The target was FlgH, annotated as a flagellar basal body L-ring protein, from Saccharopolyspora. The site addressed by the 71-residue minibinder comprised a surface of β-strands, their neighbouring loops and a helical segment.

Target sequence: MLTASLLMLTAISSCAVGGEGEQQPPQAAPSTENIDPALAVENPKNLKGVADACQLLTPEQRTALQVDGAPEQADSLYKEPACSMEGDMLTARIEINSNQGGMTATHERKDNFDNFEPTEVAGYPAALVNFSDSLCSVIVGVSDTQSVDVYYAMNSGGAPEMNDGCGYAKKIAAEVVQNIPAA

Starting binder sequence: GYKKLGDKPVNNGYVDNDKHKKISEALDKMKEEDPELLEERAEEFLEELVEEKYISKSYANEIMYAVKAEQ

Here is the predicted structure of the unmutated complex.
Amino acid sequence: MLTASLLMLTAISSCAVGGEGEQQPPQAAPSTENIDPALAVENPKNLKGVADACQLLTPEQRTALQVDGAPEQADSLYKEPACSMEGDMLTARIEINSNQGGMTATHERKDNFDNFEPTEVAGYPAALVNFSDSLCSVIVGVSDTQSVDVYYAMNSGGAPEMNDGCGYAKKIAAEVVQNIPAA
Amino acid sequence: GYKKLGDKPVNNGYVDNDKHKKISEALDKMKEEDPELLEERAEEFLEELVEEKYISKSYANEIMYAVKAEQ
């Protein structure tokens, strides 16, 4: 796949806008060469080696973040590793999405969510979804094809910053991203 | 999580782990019984759960996206 073509810096937008049919030369290659530059990941990480999503927050990080729910291994709807941390003060959940197409796929399905706001976490393209004042999901693109979903909801009591649902969800997501191996 | 708004919890797209497991098991059973009808049966099942306010529409949308991706 030739992403090195000089015209391709602007053609990524053109391909996204230019129509729905066959867009490019042979279909043997993945579609990553047509990534919107705003969604491109410069320092990719790799979730495929993470068998236990609960490892993406250390005990020390959970204590510092006041994540009081005991971590429980779970599965996402896509049968990938997830971690559920349902506590009295807050609920957090981490879902690994290593096969669902990263932020490009997330943006393509934005109408699935109740609301959707593009953002950035730790230098990675991200989106806030299904949020209100006290709860939020953050989807972080950690490579051009992989993302991690971090859910946060405040349940009761805690530091004043925990009342900002999306702000605190992004804080948790930044800690999660630190623990993902480099690609 | 939930908020105390009136007499019912509010579920803004999150499904607790227990509900998630039950829904996943139901979908697994539908797939085992008849993978050709999975999409139709899943859609009907999820629409009922949304009407009952057991899950949000956004959660149901994400499940259907996953189901359709397997087809």

All structures and binding outcomes described here were computed rather than measured.

In the starting model, binder helix 1 and the preceding loop lay against a region that included target Glu72, Lys79, Glu86 and Arg93. Binder helix 3 met target Leu77, Tyr78, Arg109, Asn112 and Phe113. Each round introduced one substitution into the incumbent, the best design up to that point, and only improvements were carried forward.

## Round 1: S58Y

S58Y in binder helix 3 was predicted to weaken binding. Serine had hydrogen-bonded to target Asn130, whereas tyrosine rested against target Asn112 and Phe113. The binder shifted, gaining loop contacts but losing the salt bridge from its Lys21 to target Glu72 and the contacts of its Asn17 with target Ser84 and Glu86. Accommodating the ring apparently came at the expense of helix 1.

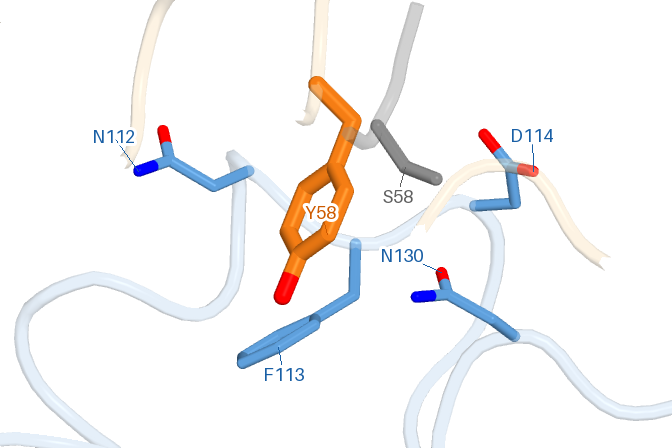
S58Y, with the old side chain in gray, the new one in orange and target Asn112, Phe113, Asp114 and Asn130 in blue. These views use one predicted model apiece and draw its polar contacts as dashes; a bond that most other predictions lack is treated as absent in the text.

## Round 2: S24L

The S24L variant showed improved predicted binding and became the incumbent. In helix 1, the serine's hydrogen bond to target Lys79 gave way to leucine packing against the same residue, whose long aliphatic stem can suit a nonpolar neighbour. The binder also moved, and its His20 gained a hydrogen bond to target Arg93. Either change could have contributed.

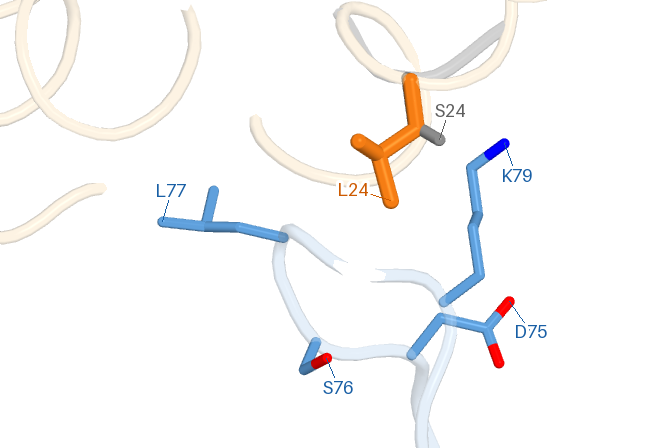
S24L beside target Asp75, Ser76, Leu77 and Lys79.

## Round 3: N17D

N17D was predicted to make the binder less potent than the incumbent. In helix 1, asparagine had touched target Ser84, formed a backbone hydrogen bond with target Glu86 and hydrogen-bonded to target Arg93. Aspartate made only a salt bridge to Arg93, and in the altered pose binder His20 and Leu24 lost their newly acquired contacts. A negative charge close to Glu86 may have offset the attraction to the arginine.

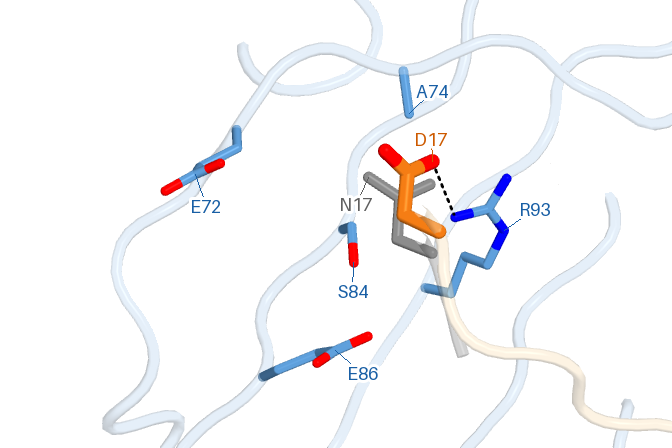
N17D among target Glu72, Ala74, Ser84, Glu86 and Arg93.

## Round 4: Y65F

Modelled binding deteriorated after Y65F. Both rings lay against target Tyr78 and Arg109 from helix 3, but the binder shifted and its Leu24 parted from target Lys79. The deleted hydroxyl had made no evident hydrogen bond to the target, so local contacts did not explain the decline.

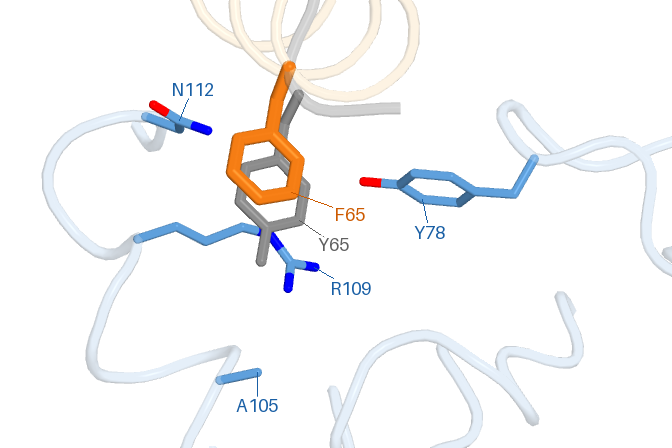
Y65F near target Tyr78, Arg109 and Asn112.

## Round 5: E62M

The E62M variant was predicted to bind far worse. The glutamate, in helix 3, had formed a salt bridge with target Arg109, hydrogen-bonded to target Asn112 and packed against target Arg109 and Phe113. With methionine, the binder could not be placed reliably. Methionine offers comparable reach without a carboxylate, which suggested that the polar interactions mattered here.

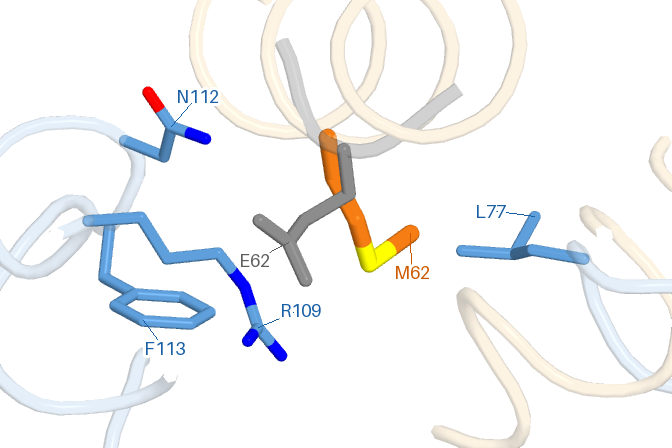
E62M superimposed on the earlier design's pose, with target Leu77, Arg109, Asn112 and Phe113.

## Round 6: S58D

With S58D, engagement of the target was expected to be severely impaired. In the incumbent, Ser58 touched target Phe113 and hydrogen-bonded to target Asn130 and the backbone of target Asn112. The variant yielded no dependable binding geometry. Aspartate cannot replace a hydroxyl as a hydrogen-bond donor, and it may also have been repelled by nearby target Asp114.

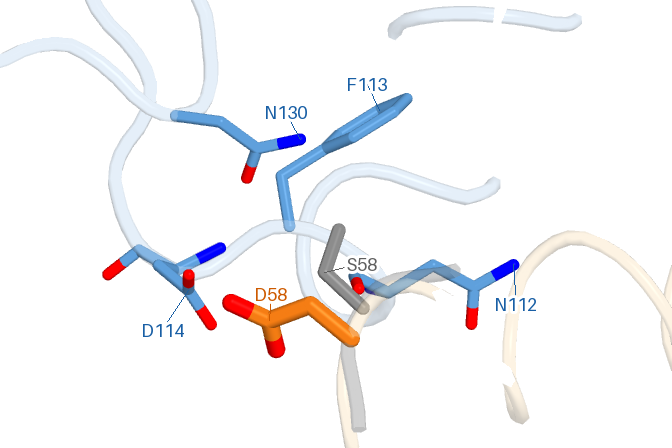
S58D overlaid on the earlier design's pose, with target Asn112, Phe113, Asp114 and Asn130.

## Round 7: S56P

S56P, in the binder loop before helix 3, greatly strengthened predicted binding and joined S24L in the incumbent. Neither serine nor proline made a persistent target contact. The binder nevertheless repositioned, and its Ser58 exchanged a hydrogen bond to target Asn130 for one to target Asp114. Proline restricts the backbone and may have steadied the start of the helix, although the contacts alone did not account for so large a gain.

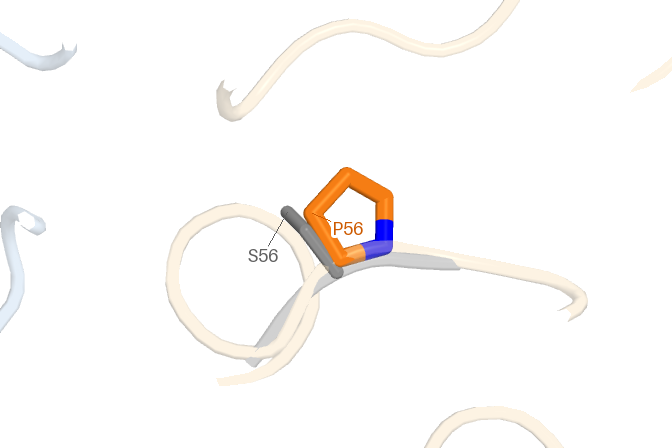
S56P, with the previous binder laid onto the new pose and no target residue near enough to draw.

## Round 8: E44R

The E44R variant showed sharply reduced binding in the model. This helix 2 position had no stable target contact with either side chain, yet the complex rearranged. Binder Tyr14 left target Glu86, Thr91 and Arg93 for target Leu77 and Asn130. Its displacement plausibly contributed to the loss, but how the charge reversal brought this about was unclear.

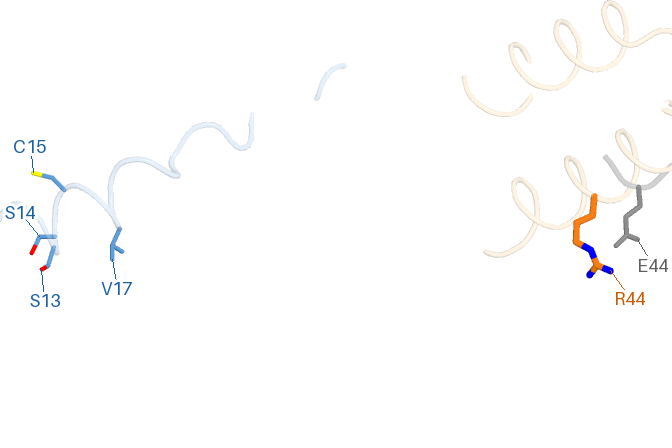
E44R with target Ser13, Ser14, Cys15 and Val17.

## Round 9: A66V

A66V rendered the binder less potent than the incumbent, according to the prediction. Alanine in helix 3 had fitted against target Leu77 and Tyr78, whereas valine met only Tyr78, and binder Ser58 lost its hydrogen bond to target Asp114. The β-branched side chain may have been too bulky for this close approach, and it is also less favorable in a helix.

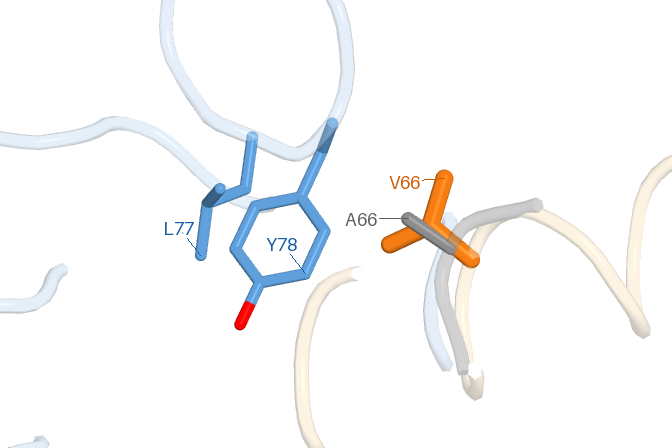
A66V facing target Leu77 and Tyr78.

## Round 10: S58L

Computed binding deteriorated markedly after S58L. Serine had contacted target Phe113 and hydrogen-bonded to target Asp114, while the leucine variant gave no trustworthy arrangement of the complex. Aromatic, acidic and aliphatic replacements had now all fared worse than serine, consistent with a position suited to a small hydrogen-bonding group.

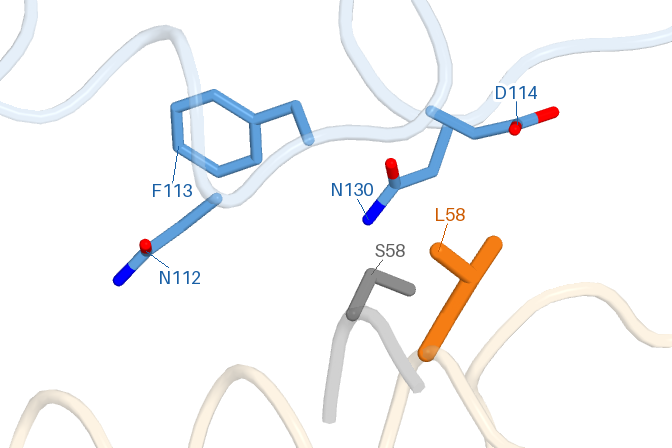
S58L alongside target Asn112, Phe113, Asp114 and Asn130.

## Round 11: L5E

The L5E variant was predicted to bind about as well as the incumbent and was not retained. Leucine, in the binder's N-terminal loop, had only grazed target Asn155, and glutamate made no lasting contact. There was apparently little interaction to lose.

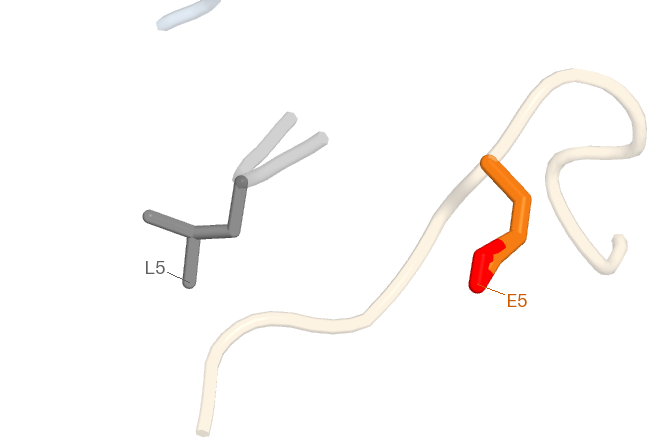
L5E, with the previous binder superimposed on the new pose and no target residue within drawing range.

## Round 12: I63A

With I63A, engagement of the target was expected to be enhanced, and the substitution was carried forward. Alanine in helix 3 kept the contact that isoleucine had made with target Leu77, while binder Leu24 gained packing against target Asp75 and Leu77. The smaller, helix-favoring residue may have let this part of the target settle more closely against helices 1 and 3.

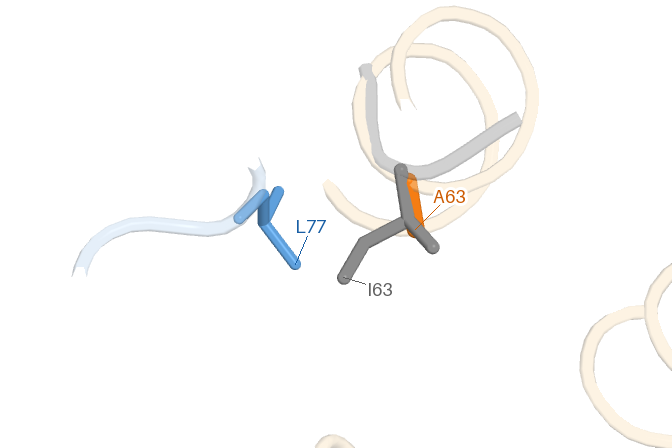
I63A next to target Leu77.

## Round 13: Y65W

Y65W in helix 3 left predicted binding essentially as it was, and the incumbent stood. Tryptophan lay against target Tyr78 and Arg109 just as tyrosine had, and binder Glu70 gained a salt bridge to target Lys79. The larger ring was accommodated, but the additional ion pair brought no evident net benefit.

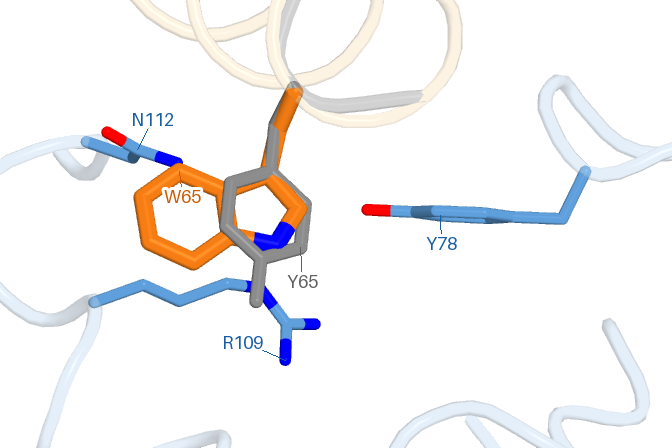
Y65W beside target Tyr78, Arg109 and Asn112.

## Round 14: D16I

The D16I variant showed little change in computed binding and was set aside. In the loop preceding helix 1, aspartate and isoleucine each made only glancing contact with target Glu86. Tolerance of such different side chains suggested a peripheral position.

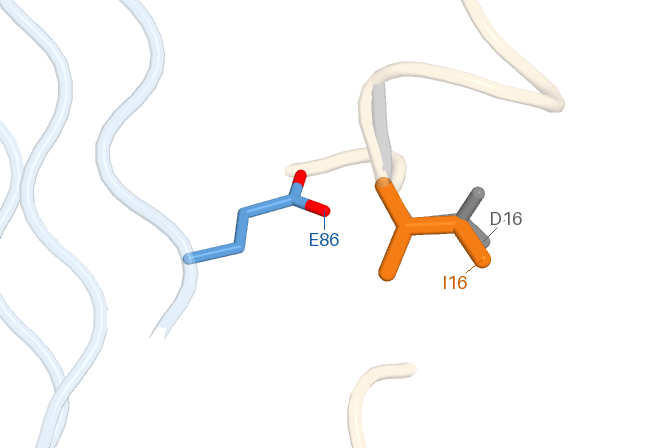
D16I near target Glu86.

## Round 15: N12G

N12G was predicted to leave the binder about as potent as the incumbent, which was kept. Asparagine in this loop had rested on target Leu135, whereas glycine merely brushed target Asn130, Leu135, Ser137 and Tyr151. The original side-chain packing therefore seemed to contribute little.

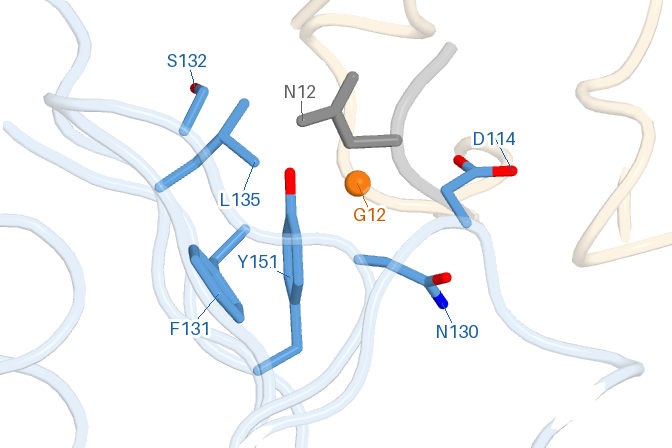
N12G among target residues including Asp114, Asn130, Leu135 and Tyr151.

## Round 16: G6N

Modelled binding remained comparable after G6N, and the substitution was not adopted. Neither residue engaged the target consistently from the N-terminal loop, and the backbone freedom of glycine appeared dispensable there.

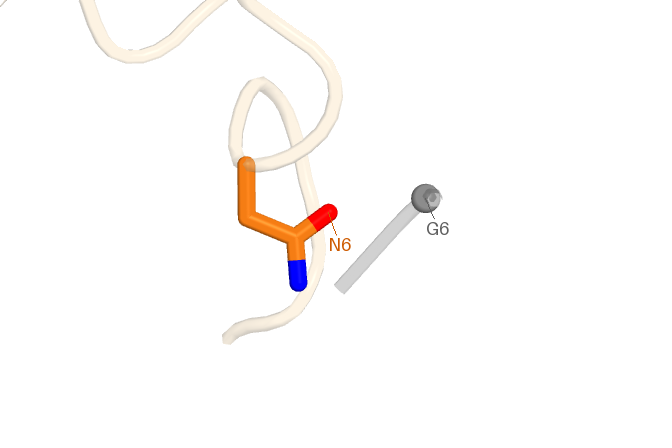
G6N, with the previous binder overlaid on the new pose and no target residue close enough to show.

## Round 17: Y65I

The Y65I variant was predicted to bind about as well as the incumbent and did not replace it. Isoleucine kept the contact with target Tyr78 but not that with target Arg109. Binder Glu62 gained packing against target Leu77 and Tyr78 while losing its packing against Arg109 and its hydrogen bond to target Asn112, and binder Ser58 separated from target Phe113. These gains and losses may have roughly cancelled.

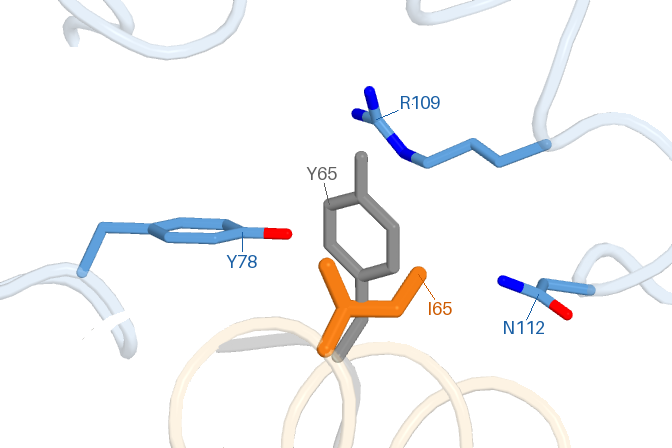
Y65I with target Tyr78, Arg109 and Asn112.

## Overall design and target preferences

The best design carried S24L+S56P+I63A. It was predicted to bind far better than the starting sequence, and its interface was modelled with confidence.

Final binder sequence: GYKKLGDKPVNNGYVDNDKHKKILEALDKMKEEDPELLEERAEEFLEELVEEKYIPKSYANEAMYAVKAEQ

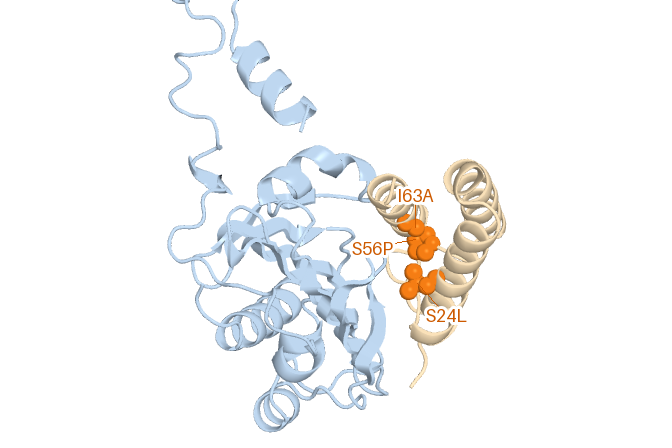
The whole final complex, with the target in pale blue, the binder in pale orange and the S24L+S56P+I63A side chains as orange spheres.

Along the target's strands, the predictions favored binder Tyr14 lying across target Thr91, Arg93 and Tyr151 and hydrogen-bonding to target Glu86, with a neutral amide rather than a carboxylate at binder position 17. Binder His20 added hydrogen bonds, and binder Lys21 and Asp28 paired with target Glu72 and Lys79, respectively. Of these binder positions, only 17 was tested directly.

Around target Leu77 and Tyr78, the predictions favored nonpolar side chains of suitable size: leucine at binder position 24, but alanine over larger, β-branched residues at 63 and 66. Binder position 65 tolerated tryptophan and isoleucine, although phenylalanine fared worse in an earlier background, so no simple rule applied. Facing target Arg109, Asn112, Phe113 and Asp114, the preferred binder residues were a small hydroxyl-bearing serine at 58 and a negatively charged glutamate at 62, with proline at 56 in the preceding loop.

Binder positions 5, 6, 12 and 16 were indifferent to the substitutions tried. The changes most strongly disfavored by the predictions were aspartate or leucine at 58, methionine at 62 and charge reversal at 44, even though that position made no sustained contact with the target.